Editing an antibody against a monothiol glutaredoxin

The target is a Grx4-family monothiol glutaredoxin from a Marinimicrobia bacterium, or possibly one domain of that protein.

Target sequence: MVFIKGTKEMPMCGFSATVVNILNMYNLDYEFTNVLEDPNIRLKLSEFSNWPTIPQLFHNGELIGGCDITVELHNSGELKKIFEQ

The site spans several helices and neighbouring loops, and the binder facing it is an antibody Fv.

Starting design: VH: QVQLVQSGAEVKKPGSSVKVSCKASGYSIEFYSMHWVRQAPGQGLEWIGYIVAFFGNEEYNQKFKDKATITADESTNTAYMELSSLRSEDTAVYYCARDSEDRTYWGQGTLVTVSS VL: DIQMTQSPSTLSASVGDRVTITCSASSSEYDLHWYQQKPGKAPKLLIYTNENLASGVPARFSGSGSGTEFTLTISSLQPDDFATYYCHQRVFDRMTFGQGTKVEVK

Here is the predicted structure of the unmutated complex.
């Protein structure tokens, strides 16, 4: 699950676009939520995760991180390992 | 540590062009937006445009669309901005910046002086 | 396009004063950020996403507001705080900046 601004087909910010583009490199069937559809989604998400910014990437119910962490994990090869579990 | 180091100051004549470099270290420029922002003497901050090297995304402030060209070279981890047809009002400090959700990293600035 | 107006343009203050700077945005859709800039230096991020302190920013700085009206507050002005402050929004990937507020010695 990834929480983004916009959709997988039309991200509405550069940070969301970067995460979506990276995830698409792995050919994953992942779910998304567009936080722009309802401001309460973002508020409740950020309270739950203790993470104030969008995007937010989750794997098996656990926050992986936002854009910067996703890129770092991709570049190190760690993101591939996470998805193989 | 993330650092952005820009090329040195330039003095140019009207009608010429200049290419400012921004070399990144401590991260790969590949997936991050690299922005260019200028500040004329005594003035505010003015956004010029950005590039994301890997995805080929780029966008310009409409004011600079025919003046600035932003490029990136992933093999040298360096972004560039070229300004054409320089005029005296293009005299400014030009910054590169890596944008992020909770922080930004800025180059030291490059003074471009356009005088006859 | 997004237009942001800061108030005041210039502010004279003394060390120890409570300083308040406002930013009005033309749209309620975007998060608001604050930068500090000293002469001859690159801008420094103070507040991101309306109210969150950037790393290393002293606790005397705070951001508040929502929608179209935002405030940067310095609870007790220090000598290091004389600078120009800019509000900033991203419109998709475009950076926009307010015109700036110069905080100077009274």

Numbering runs sequentially along each chain and follows no antibody convention. The target's helices present Gly14 and Phe15, a stretch from Ala17 to Met25, and another from Cys67 to Asn75 that includes the acidic Asp68 and the nonpolar Val71. Its loops contribute Met12, Cys13, Pro52 and Thr53, while its Lys5 and Arg42 supply positive charge. Every structure and effect described here comes from a computer prediction, with nothing measured.

1. What is light-chain T49V likely to do to the binding of the starting design? Result: Likely nothing. Thr49, in CDR-L2, only grazes target Arg42, Pro52 and Thr53, and valine does the same. Exchanging a hydroxyl for a methyl group keeps the side chain's shape, and this peripheral position seems indifferent to the change. The starting design remains the running best.

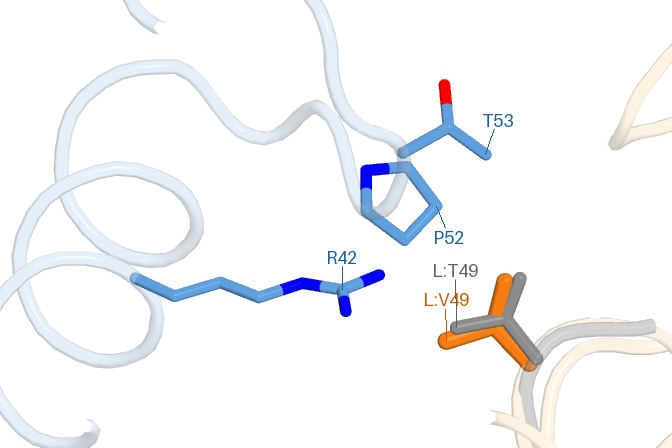
Light-chain T49V beside target Arg42, Pro52 and Thr53, with the old side chain in gray, the new one in orange and target residues in blue. Here and below, any dashes link polar atoms that lie close in one sampled model; the text counts only contacts that most of the models share.

2. Is the candidate with heavy-chain S100W and light-chain D93R worth synthesizing if the goal is tighter binding? Result: No, it is predicted to bind far worse. In the running best, heavy-chain Ser100 in CDR-H3 hydrogen bonds to target Asp68, and light-chain Asp93 in CDR-L3 to the backbone of target Gly14. The candidate cannot be placed reliably on the target, so its contacts are unknown. The bulk of tryptophan or the reversed charge of arginine could be responsible, and neither edit is kept.

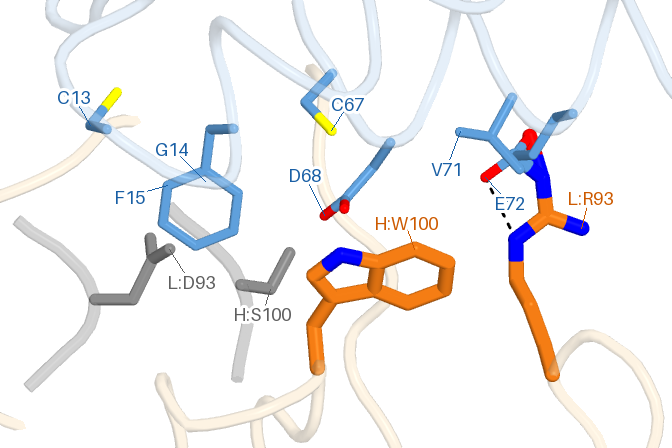
Heavy-chain S100W and light-chain D93R with target residues including Gly14, Phe15 and Asp68.

3. Do heavy-chain F31I and light-chain Y48E leave binding better or worse than in the running best? Result: Far worse, as modelled. Heavy-chain Phe31 in CDR-H1 rests against target Val71, His74 and Asn75, while light-chain Tyr48, a framework residue, lies on target Pro52 and Thr53. No dependable arrangement emerges after the edits. Each removes a broad aromatic surface, and glutamate adds a charge that is costly to bury, but their effects cannot be separated. Both are dropped.

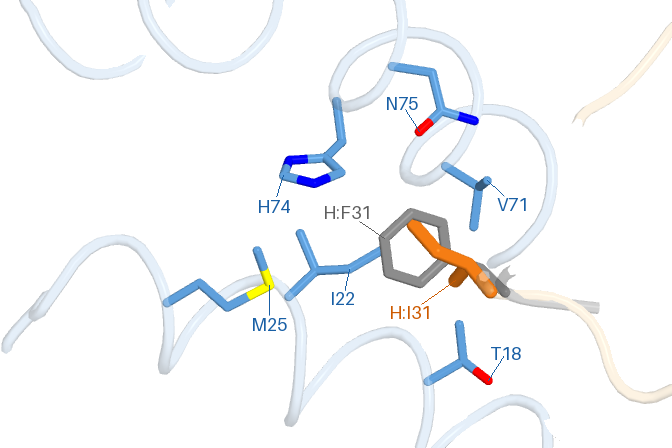
Heavy-chain F31I with target residues including Val71, His74 and Asn75.

4. Is binding to the target enhanced by heavy-chain Y32H? Result: Yes, it is predicted to be enhanced. Tyr32 in CDR-H1 sits against target Asp68 and Val71, and histidine keeps those neighbours, so the contacts do not explain the gain. A smaller polar ring may simply fit better beside the acid. This candidate becomes the running best.

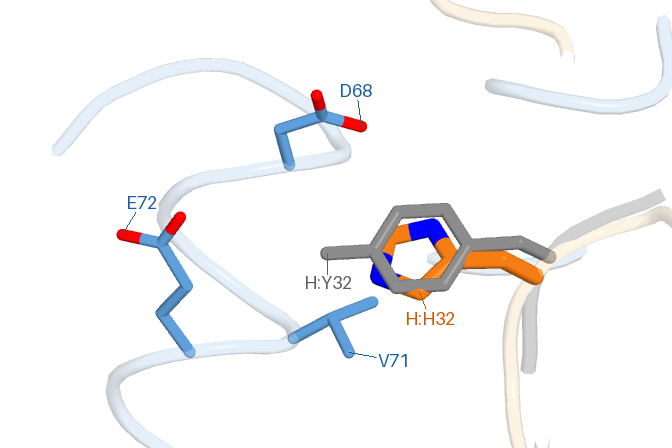
Heavy-chain Y32H beside target Asp68, Val71 and Glu72.

5. What would you expect light-chain R90E to do to the strength of binding, if anything? Result: Probably weaken it. Arg90 in CDR-L3 lies against target Phe15, which glutamate hardly reaches. Heavy-chain Asp99 picks up contact with that ring, but light-chain Phe92 loses its hold on target Cys13 and Gly14. Arginine's long chain and flat, positive tip plausibly suit an aromatic partner better than a shorter acid does. Arginine stays.

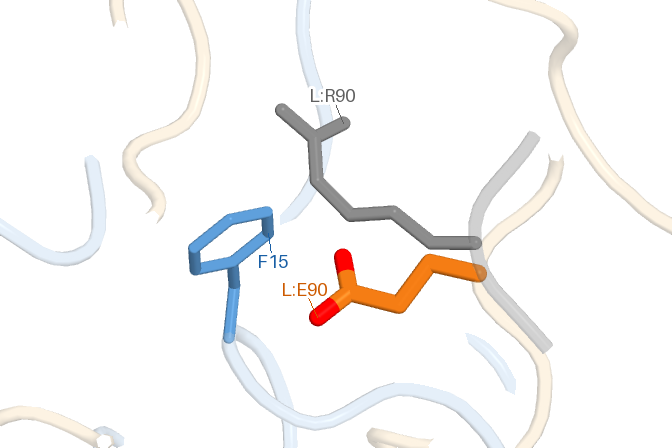
Light-chain R90E beside target Phe15.

6. What is light-chain Y48W likely to do to binding? Result: Likely diminish it. Tryptophan keeps tyrosine's contacts with target Pro52 and Thr53 and also reaches target Trp51, while light-chain Asn52 parts from target Pro52. The larger ring may disturb the local fit by more than its new contact repays. The edit is set aside.

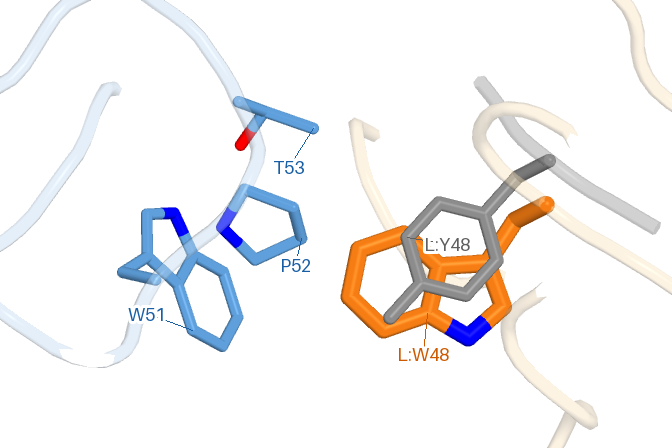
Light-chain Y48W with target Trp51, Pro52 and Thr53.

7. Is the heavy-chain E101T candidate worth making for tighter binding? Result: No, it is expected to bind worse. Glu101 in CDR-H3 lies among target Phe15, Thr53 and Cys67 and hydrogen bonds to the backbone of target Cys67 and Asp68, despite the latter's like charge. Threonine still meets target Phe15 and Thr53, and hydrogen bonds to Thr53, but gives up the Cys67 contact and the backbone bonds. Reaching that backbone apparently matters more than relieving the repulsion, and glutamate is retained.

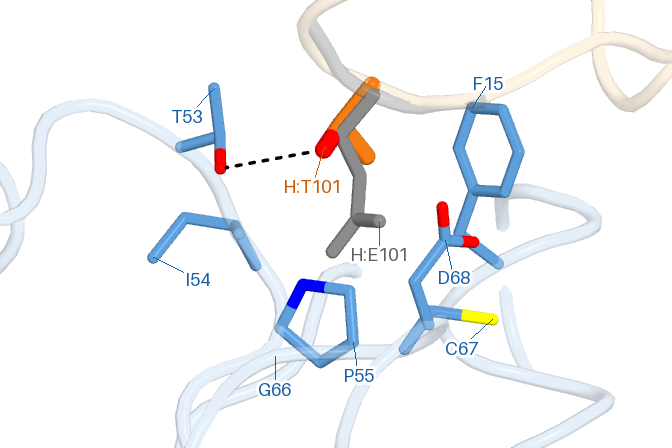
Heavy-chain E101T with target residues including Phe15, Thr53, Cys67 and Asp68.

8. With heavy-chain R98T and E101Q, is binding better or worse than in the running best? Result: Far worse, by prediction. Threonine removes the charge with which heavy-chain Arg98 in CDR-H3 forms a salt bridge to target Asp68. Glutamine keeps the reach of heavy-chain Glu101 but is generally a weaker acceptor for backbone NH groups. The modelled complex is too uncertain to show new contacts. The lost salt bridge is a reasonable suspect, though it is not tested alone, and both edits are discarded.

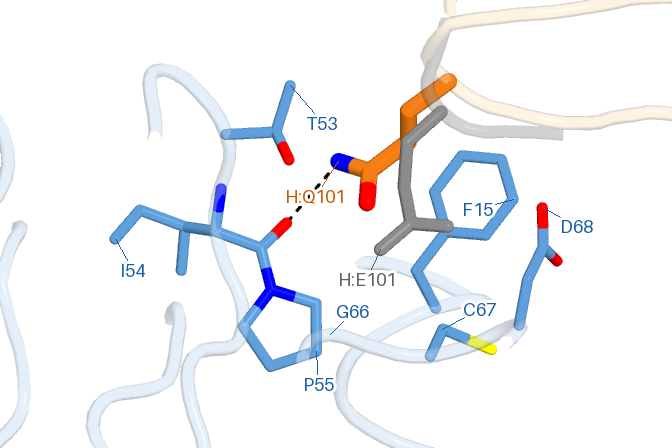
Heavy-chain E101Q with target residues including Phe15, Thr53, Cys67 and Asp68.

9. Does light-chain F92I enhance binding to the target? Result: No, predicted binding is diminished. Phe92 in CDR-L3 covers target Met12, Cys13 and Gly14, whereas isoleucine meets only Met12 and Cys13. Glycine leaves its backbone exposed, and a flat ring probably covers such a surface better than a branched side chain. The running best is unchanged.

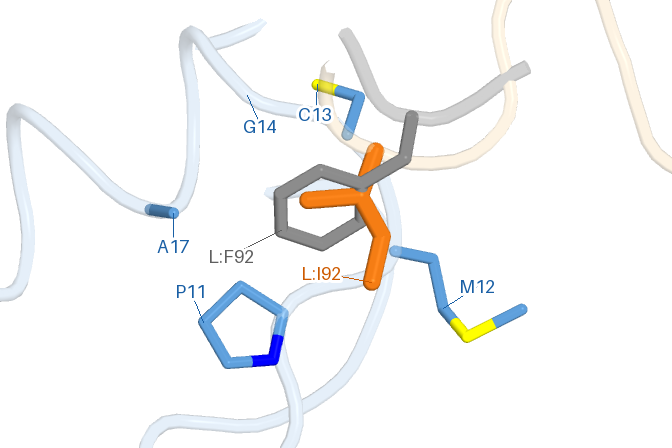
Light-chain F92I with target residues including Met12, Cys13 and Gly14.

10. What effect, if any, would you expect from heavy-chain S100E together with light-chain Y48L? Result: Probably much weaker binding. Heavy-chain Ser100, a hydrogen bond partner of target Asp68, becomes an acid where heavy-chain Glu101 and Asp102 already crowd negative charge. Leucine removes the light-chain ring that lies on target Pro52 and Thr53. Repulsion and poorer packing are both plausible, but the candidate has no trustworthy placement from which to judge. Neither edit goes forward.

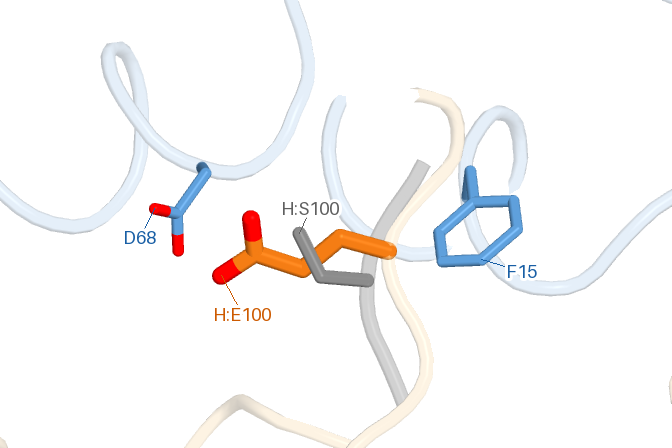
Heavy-chain S100E beside target Phe15 and Asp68.

11. What is light-chain N52Y likely to do to binding? Result: Likely nothing. Asn52 in CDR-L2 touches target Pro52, and tyrosine does so without finding another partner. There seems to be room for the ring but little for it to gain, so the running best keeps asparagine.

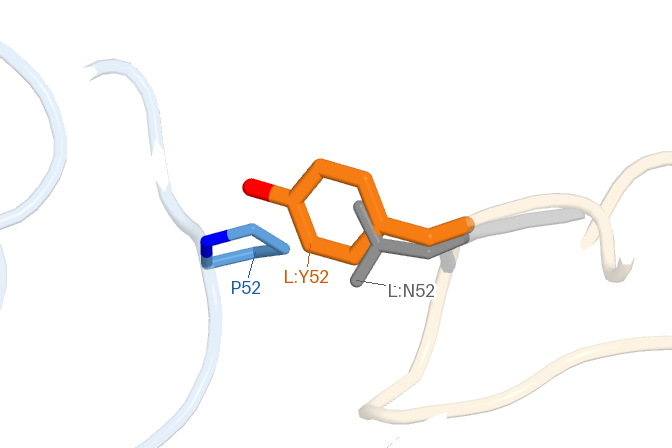
Light-chain N52Y beside target Pro52.

12. If tighter binding is the goal, is the light-chain D93F candidate worth synthesizing? Result: Yes, likely worth it, as the predicted gain is large. Asp93 hydrogen bonds to the target's backbone in the starting design, but in the running best it only brushes target Gly14 and Phe15. Phenylalanine settles against both, and neighbouring light-chain Phe92 gains a backbone-to-backbone hydrogen bond with target Gly14. A nonpolar ring probably suits this patch better than a charge without a partner. This candidate is the new running best.

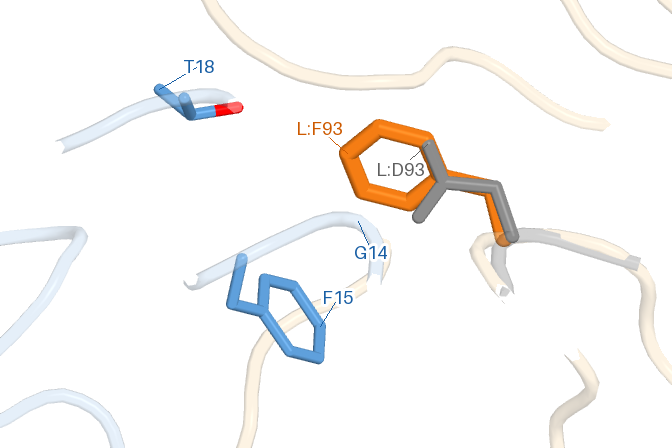
Light-chain D93F with target Gly14, Phe15 and Thr18.

13. Do heavy-chain F31Q and light-chain F93V leave the antibody binding better or worse than the running best? Result: Far worse, as computed. The edits take away the heavy-chain ring on target Val71, His74 and Asn75 and the light-chain ring on target Gly14 and Phe15. Polar glutamine and small valine may each be a poor substitute, but their contacts cannot be predicted with confidence and neither can be singled out. Both phenylalanines stay.

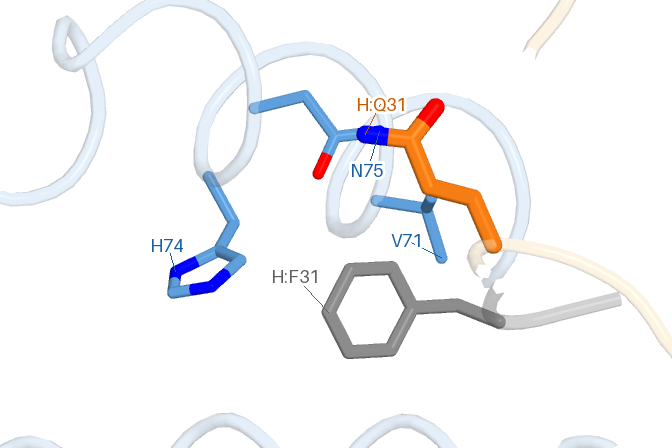
Heavy-chain F31Q near target Val71, His74 and Asn75, with the candidate laid onto the earlier design's pose.

14. Is binding enhanced by heavy-chain F55L and G56D? Result: Yes, enhanced in the prediction. In CDR-H2, Phe55 touches target Asn21, while leucine reaches target Ala17 as well. Next door, heavy-chain Phe54 gains contact with target Asn21 and Ile22. Neither glycine nor aspartate at heavy-chain position 56 makes a lasting target contact. The loop seems to seat better on the helix, which could reflect the smaller leucine, an effect of aspartate on loop shape, or both. The pair joins the running best.

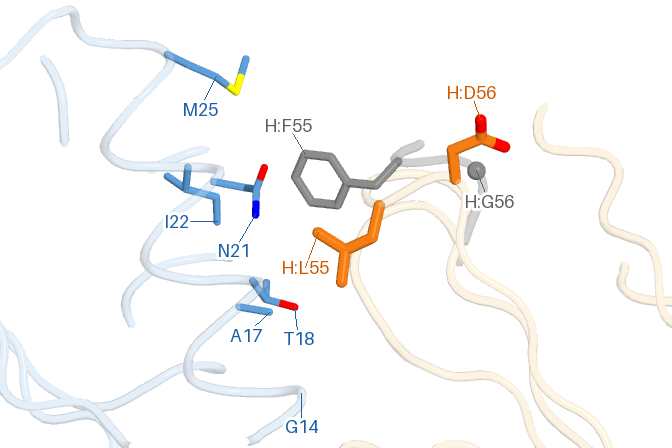
Heavy-chain F55L and G56D with target residues including Ala17, Asn21, Ile22 and Met25.

15. What would you expect light-chain D31Y to do to binding strength, if anything? Result: Probably weaken it greatly. Asp31 in CDR-L1 forms salt bridges with target Lys5 and Arg42. Tyrosine lies against both and hydrogen bonds to the arginine, but carries no charge. This basic patch appears to need an opposite charge more than added surface, so aspartate stays.

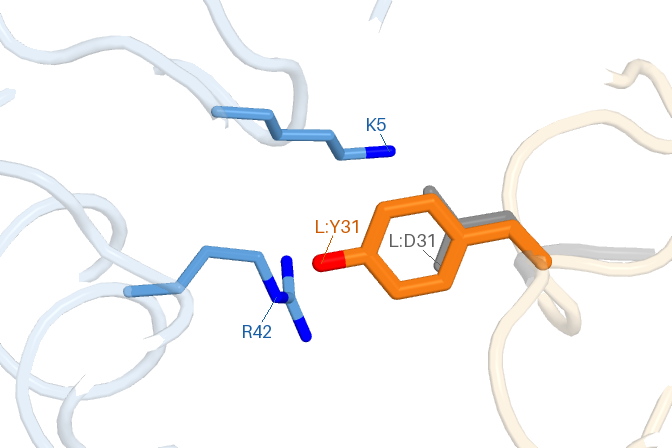
Light-chain D31Y beside target Lys5 and Arg42.

16. What is light-chain R90Y likely to do to binding? Result: Likely diminish it sharply. Arg90 rests on target Phe15, whereas tyrosine makes only glancing contact, so offering an aromatic partner does not produce a stack. Glutamate also loses this contact, which suggests that arginine's reach, flexibility or positive charge matters here. The edit is rejected.

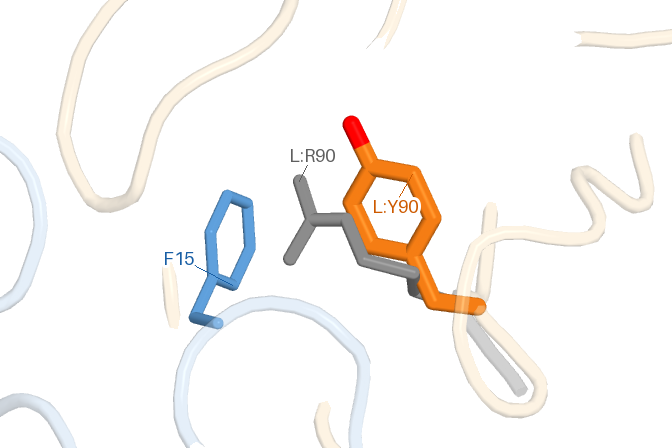
Light-chain R90Y beside target Phe15.

17. Is the light-chain F92W candidate worth synthesizing for tighter binding? Result: Probably not; predicted binding looks unchanged. Like Phe92 in the running best, tryptophan covers target Met12, Cys13, Gly14 and Ala17 and keeps the backbone hydrogen bond with target Gly14. Set beside the isoleucine result, this suggests that a flat aromatic face is useful and that enlarging it adds little. Phenylalanine is kept.

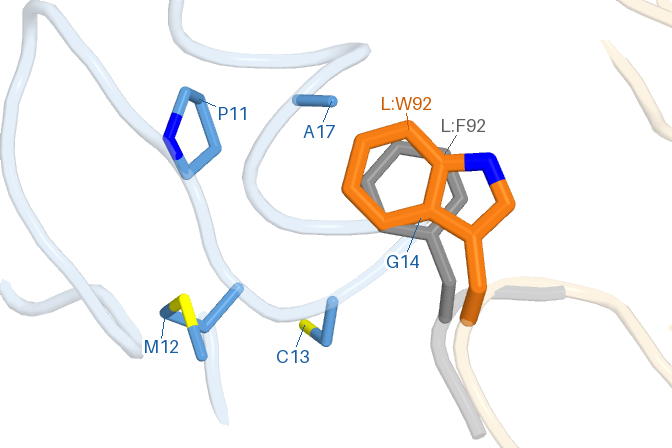
Light-chain F92W with target Pro11, Met12, Cys13, Gly14 and Ala17.

The best design overall is candidate 14, which carries heavy-chain Y32H, F55L and G56D and light-chain D93F. It is predicted to bind far better than the starting design, and its interface is modelled with confidence.

Final design: VH: QVQLVQSGAEVKKPGSSVKVSCKASGYSIEFHSMHWVRQAPGQGLEWIGYIVAFLDNEEYNQKFKDKATITADESTNTAYMELSSLRSEDTAVYYCARDSEDRTYWGQGTLVTVSS VL: DIQMTQSPSTLSASVGDRVTITCSASSSEYDLHWYQQKPGKAPKLLIYTNENLASGVPARFSGSGSGTEFTLTISSLQPDDFATYYCHQRVFFRMTFGQGTKVEVK

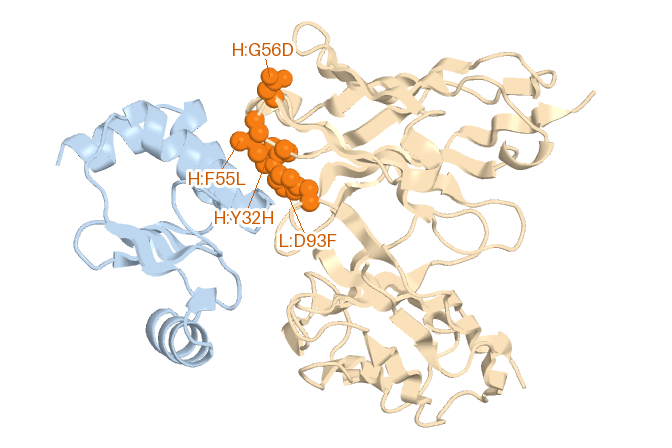
The whole final complex, with the target in pale blue, the binder in pale orange and the side chains that differ from the start as orange spheres.

The predictions favor a binder that covers the target's surface from Met12 to Phe15, using phenylalanine or tryptophan at light-chain position 92, phenylalanine at 93 and arginine at 90. They also favor an acid at light-chain position 31, facing target Lys5 and Arg42, and tyrosine over tryptophan at light-chain position 48, on target Pro52 and Thr53.

Around target Asp68, the preferred arrangement has heavy-chain Glu101 reaching the backbone, with heavy-chain Arg98 and Ser100 as polar partners. Heavy-chain His32 and Phe31 lie on target Val71, and heavy-chain Phe54 and Leu55, accompanied by Asp56, cover the helix around target Asn21. The case for heavy-chain Phe31, Leu55, Asp56, Arg98 and Ser100 rests on paired edits, and Phe54 is never varied, so their individual roles are less certain.

The predictions argue against removing salt bridges, shortening heavy-chain Glu101 or trading the ring of light-chain Phe92 for a branched side chain. More tentatively, they discourage extra bulk or negative charge at heavy-chain position 100. Light-chain positions 49 and 52 tolerate the edits tried but show no predicted gain.